# Fitting a helical minibinder to the Pvc16 N-terminal domain

A site that mixes hydrocarbon with polar groups sets a binder two tasks: it must shield the nonpolar surface from water and compensate any hydrogen-bonding groups it covers along the way. The bacterial Pvc16 N-terminal domain-containing protein presents such a site, with aliphatic, aromatic, polar and charged side chains spread over helices, strands and loops.

Target sequence: MIDKAFDFLKKEIYGYLSKIPELNIKNDSVIKVSSLLKLGGETELPANVIGLTLVNVEEERTVKAQTVALIDSDGRVSHVNPEIKLNLYLLVTSNFANYPTALEHLSAVIRFFQSKNVFYSQNSPTLPQSIGKLVAELYTINFEQQNHLWGSLGAKYVPSVIYRVRLLIIQEGLKTDEQAPTAAIGLTSKGV

Starting minibinder, 63 residues: SVEDFLTEENRELLREFKESKNFHAAFALFFEIYQRFREENGDPEESIKAFLMLLEILQKAFQ

Folding the sequences together gives this model.
Amino acid sequence: MIDKAFDFLKKEIYGYLSKIPELNIKNDSVIKVSSLLKLGGETELPANVIGLTLVNVEEERTVKAQTVALIDSDGRVSHVNPEIKLNLYLLVTSNFANYPTALEHLSAVIRFFQSKNVFYSQNSPTLPQSIGKLVAELYTINFEQQNHLWGSLGAKYVPSVIYRVRLLIIQEGLKTDEQAPTAAIGLTSKGV
Amino acid sequence: SVEDFLTEENRELLREFKESKNFHAAFALFFEIYQRFREENGDPEESIKAFLMLLEILQKAFQ
């Protein structure tokens, strides 16, 4: 799941960057994914790449608020389908020897997410089917968190930002009741 | 605007970091300016535009 989300984002970012002639990007090897990075500098990135590194994962289940909706004023409301939300903390590093080049690539990634930060099947046909929605937002860490991150990496600080990538995961077998009026779902069981 | 946060003191620090090729300190300075702008303005879209402007200024300073 997480690997498919990162491969998807790599392709989306590459698609945007490859259209910027000044970057002279020929193939997607300019972007390297690491889903196994541990904080503390265990990531080894080649020179002259944009790194996509998972630095934290949070899992949320969004049953509580929609369970309350079950007992709507007339008790008619839909059944709540438990959905899994993942918060992936994506460290975007711009590891280029030429500093202006590093800033140019980092800025291009930020401009990509400014232009498109919400992904769903209609606007992103290649989005993995298990992902109902992907939302990327620039995440701000406080001063202590930033110092801890780069202190653990020593003097290897490179231009970087963190994105919080929120995934809405569709659980198989639970998605049939989410979208329709209750009566319509019951009736459509006959109509294959 | 974000330019109001780029004080003469910050410009002097940028010149010092450029001369010493202290890229880490230069980026950290501009990231801090972005954070102050975001805290005072609170608009995420405006803050991202400001950050992109700051990165362009930083990029040109090191050209």

All structures and changes in binding described here come from computation, not experiment.

The binder's second helix meets target Y99, L103, L106, T140, Y157 and P159, while its third runs along the target helix spanning Y99 to Q114. Each candidate is made from the best design so far and compared with it.

## 1. F51→M

Under the F51→M variant, interaction with the target is predicted to be disfavoured. On the binder's third helix, F51 rests against target I110 and V161, whereas methionine meets L138 instead. The flexible chain may cover this nonpolar patch less well, and new contacts from binder H24 and Y34 do not compensate. F51 stays.

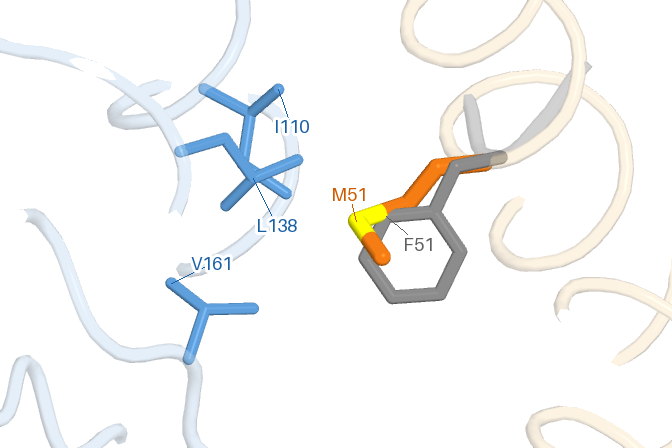
F51→M, with the old side chain in gray, the new one in orange, and target I110, L138 and V161 in blue. These views use one predicted model apiece and draw its polar contacts as dashes; some don't hold up in repeat predictions, and the text doesn't count them.

## 2. H24→N + R38→K

Should H24→N + R38→K be adopted, the target is expected to be held far more weakly. Asparagine keeps histidine's contact with target Y157 and adds a hydrogen bond to its backbone. Lysine preserves arginine's hydrogen bond to target T140 but not its packing, and binder F62 leaves target P100. Lost packing may outweigh the added bond, although neither replacement can be blamed alone. Both are discarded.

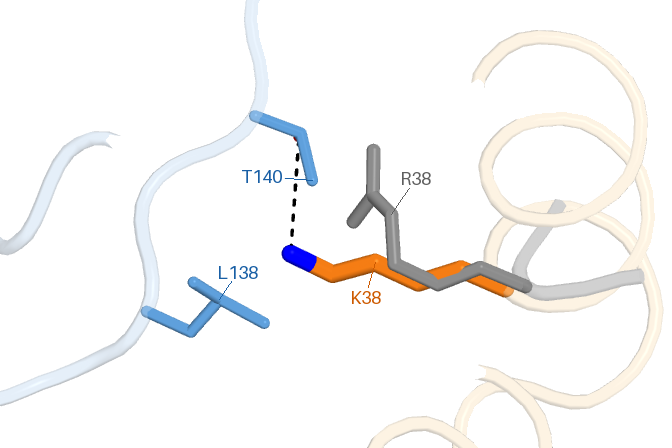
R38→K beside target L138 and T140.

## 3. L58→Y

After L58→Y, the binder shows a large predicted loss in affinity relative to the best design so far. L58, on the third helix, lies against target Y99 and L103. The tyrosine variant cannot be placed reliably, so its contacts are unknown, but a ring extended by a polar hydroxyl may suit this spot poorly. Leucine is retained.

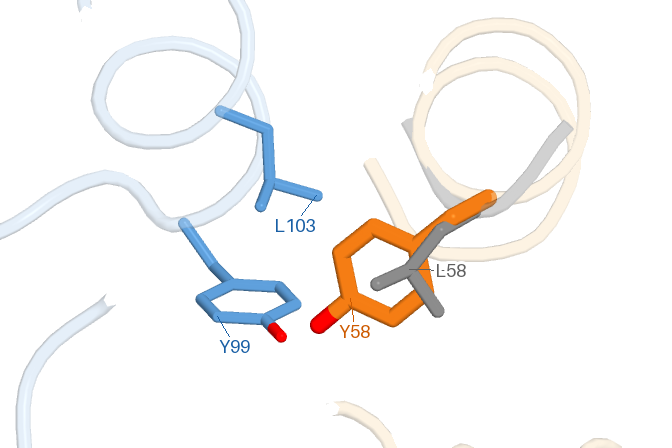
L58→Y laid onto the earlier design's pose, with target Y99 and L103.

## 4. H24→Q + L58→E

Under the H24→Q + L58→E variant, modelled interaction is strongly disfavoured. H24 ordinarily touches target Y157, and L58 target Y99 and L103, but no dependable arrangement emerges for this candidate. Burying a carboxylate in leucine's place is a plausible cost, though glutamine's share is unresolved. Neither is kept.

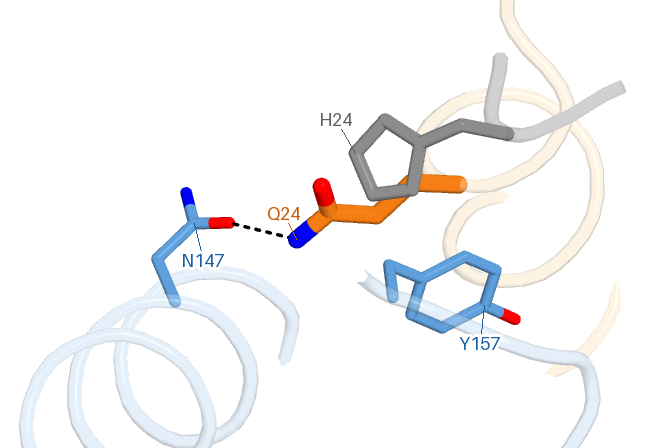
H24→Q near target N147 and Y157.

## 5. Q59→K

Should Q59→K be adopted, the target is predicted to be held more tightly. Glutamine, late in the third helix, contacts target P100, L103 and E104. Lysine keeps only P100 and L103, and binder F62 also parts from P100. These contacts do not explain the gain, though longer-range attraction to the acidic E104 might. K59 is carried forward.

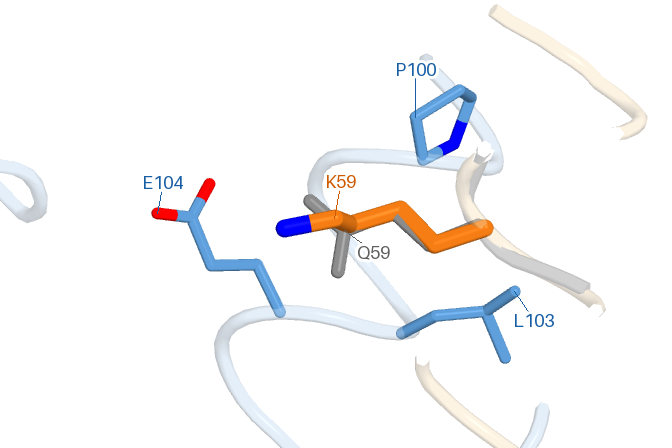
Q59→K with target P100, L103 and E104.

## 6. I48→V

After I48→V, computed affinity is roughly level with that of the best design so far. Both side chains reach from the third helix to target Q114, suggesting that isoleucine's extra carbon contributes little. I48 remains.

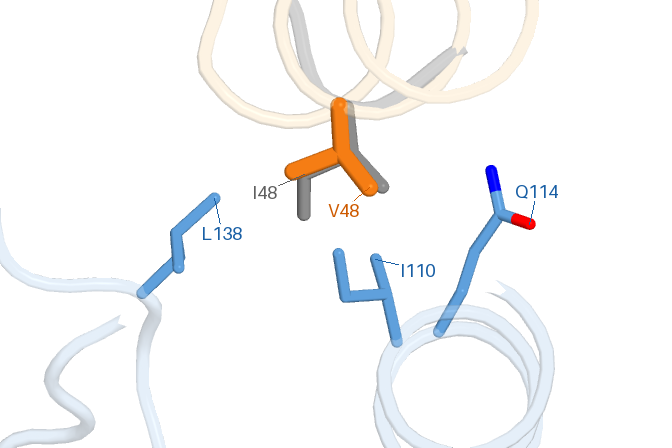
I48→V among target I110, Q114 and L138.

## 7. H24→R + L58→F

Under the H24→R + L58→F variant, predicted interaction is essentially unaffected. Arginine reaches target K156 as well as Y157, while phenylalanine gives up target Y99 and only grazes L103. Contacts shift elsewhere too: binder A26 gains target Y99, for example, as binder F23 loses its backbone hydrogen bond there. Gains and losses may cancel, and the pair is not taken up.

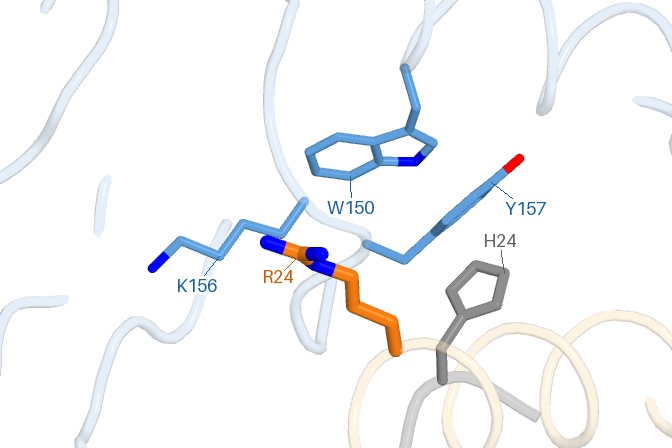
H24→R beside target W150, K156 and Y157.

## 8. F23→P + F27→W

Should F23→P + F27→W be adopted, the target is expected to be held more weakly. On the second helix, proline maintains the packing and backbone hydrogen bond to target Y99. Tryptophan retains target L103, L106, Y157 and P159 and adds hydrogen bonds to Q146 and Y157. However, binder Y34 and F51 lose target L138, hinting that the larger ring or the proline disturbs the neighbouring fit. Both phenylalanines stay.

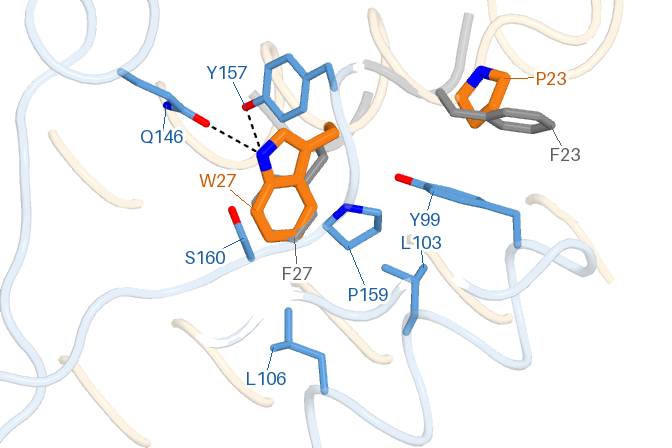
F23→P + F27→W amid target residues including Y99, L103, Q146 and Y157.

## 9. H24→F

After H24→F, the binder shows a loss in predicted affinity. Either ring lies against target Y157, so the contacts leave the difference unexplained. A more hydrophobic aromatic group appears to bring no benefit at this second-helix position, and H24 is retained.

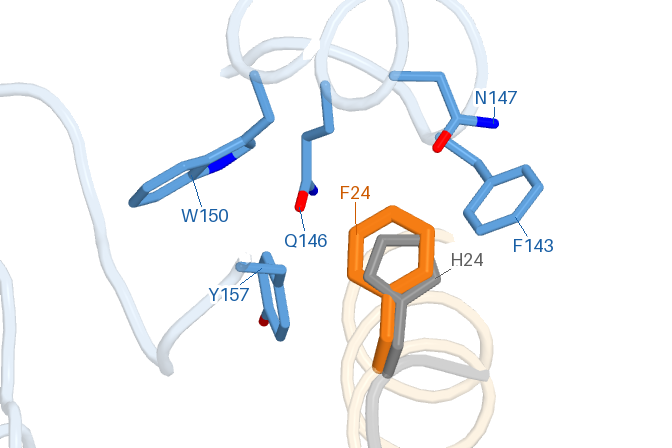
H24→F with target F143, Q146, N147, W150 and Y157.

## 10. F23→L

Under the F23→L variant, computed interaction is disfavoured. Leucine still touches target Y99 and adds P159, but the backbone hydrogen bond to Y99 disappears. Binder L58 also loses Y99, and binder R38 its hydrogen bond to target T140. The flat ring may seat the binder better than a branched chain does, and F23 stays.

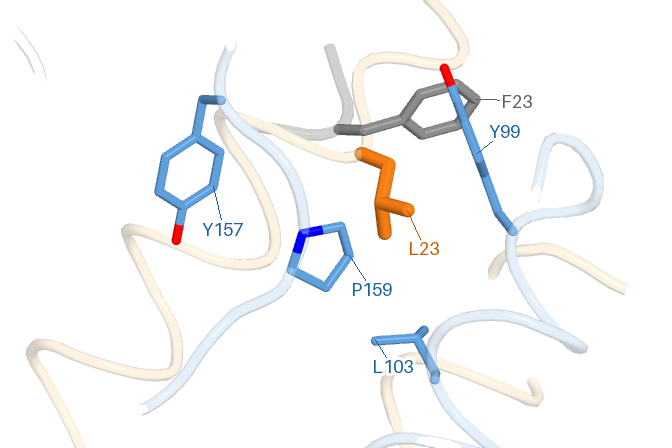
F23→L near target Y99, L103, Y157 and P159.

## 11. Q35→R

Should Q35→R be adopted, a tighter hold on the target is predicted. Glutamine and arginine both extend from the second helix onto target T140, so no new contact accounts for the improvement. Arginine's length and hydrogen-bond donors could suit the polar groups around this loop. R35 is carried forward alongside K59.

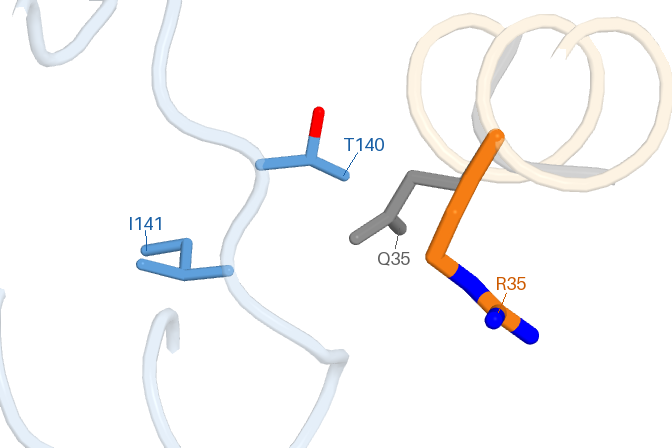
Q35→R beside target T140 and I141.

## 12. F23→A + R38→N

After F23→A + R38→N, modelled affinity falls below that of the best design so far. Alanine preserves the contact and backbone hydrogen bond with target Y99, while asparagine bonds to target T140 without arginine's packing. Both shorter side chains probably bury less surface, but their effects cannot be separated. The pair is dropped.

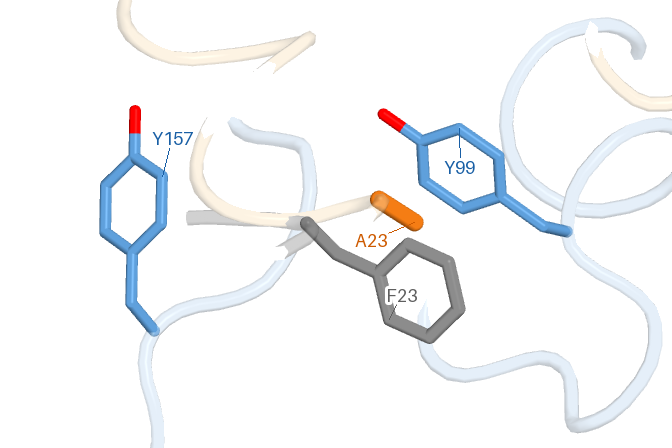
F23→A with target Y99 and Y157.

## 13. I48→T

Under the I48→T variant, interaction is predicted to be about unchanged. Threonine meets target Q114 as isoleucine does, and binder R38 gains a hydrogen bond to the backbone of target L138. Together with the valine result, this suggests tolerance for β-branched side chains of differing polarity. I48 is kept.

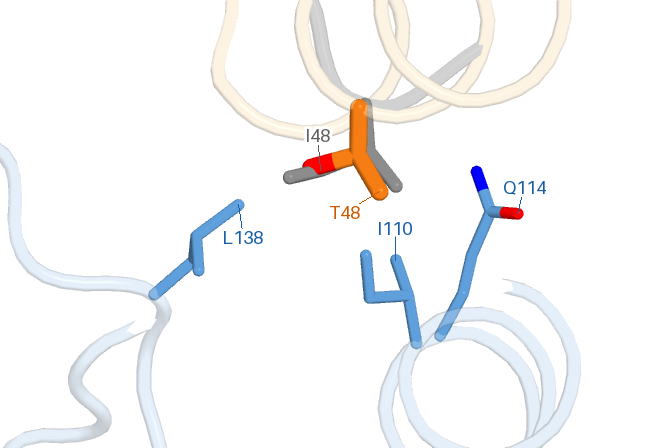
I48→T near target I110, Q114 and L138.

## 14. F31→Q

Should F31→Q be adopted, the target is expected to be held about as tightly. The second-helix ring rests on target T140, whereas glutamine merely brushes I141, Q146 and S160. Binder R35 loses T140, but new packing by binder F27, A28 and Y34 may make up the difference. F31 remains.

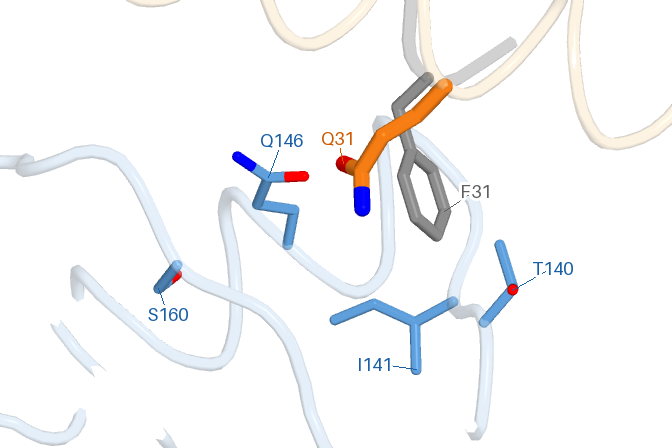
F31→Q among target T140, I141, Q146 and S160.

## 15. F62→V

After F62→V, the binder loses predicted affinity relative to the best design so far. At the end of the third helix, phenylalanine covers target Y99; valine touches P100 instead, and binder L58 also loses Y99. Uncovering this tyrosine probably costs more than binder F27 and Y34 gain elsewhere. F62 stays.

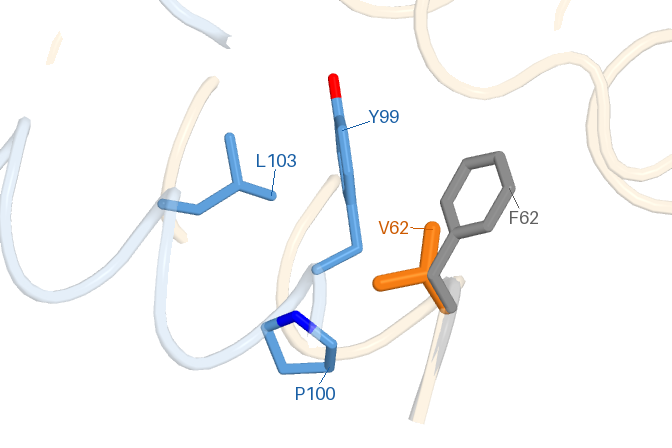
F62→V beside target Y99, P100 and L103.

## 16. H24→P + F51→L

Under the H24→P + F51→L variant, interaction is predicted to be favoured. Proline keeps the contact with target Y157, and leucine retains target I110 while releasing L138 and V161. Binder Y34 and R35 gain packing against target T140 and F143, respectively. Proline may steady the start of the second helix, and leucine, unlike methionine, preserves the I110 contact, but neither is tested alone. Both are carried forward.

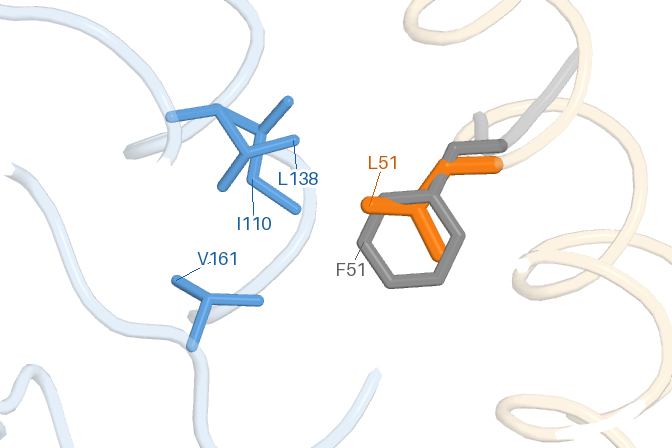
F51→L with target I110, L138 and V161.

## What the target asks of a binder

The best design overall carries H24→P + Q35→R + F51→L + Q59→K. It is predicted to bind far better than the starting design, and its interface is modelled with confidence.

Final sequence: SVEDFLTEENRELLREFKESKNFPAAFALFFEIYRRFREENGDPEESIKALLMLLEILKKAFQ

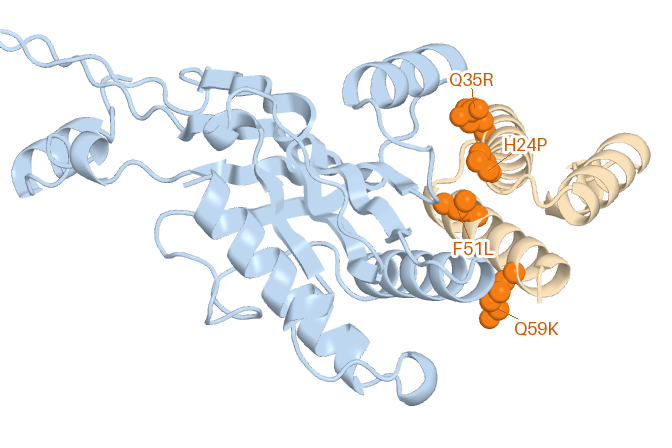
The final complex, with the target in pale blue, the binder in pale orange, and side chains that differ from the start as orange spheres.

The predictions favour a hydrophobic centre. Binder F23, L58 and F62 gather around target Y99, binder F27 spans target L103, L106, Y157 and P159, and binder L51 and L52 cover target I110. Leucine at binder position 51 is supported only in combination with proline at 24.

Around this centre, long basic side chains are preferred. Binder K59 lies beside target E104, and binder R35 and R38 against target T140. In the final model, R35 also hydrogen-bonds to target Q146 and the backbone of I141. Binder positions 31 and 48 appear more permissive.

On the binder, the predictions argue against smaller side chains at 23 and 62, phenylalanine at 24, methionine at 51, and tyrosine or probably an acid at 58. They also caution against trading packing for hydrogen bonds, since several candidates gain such bonds and still fare worse.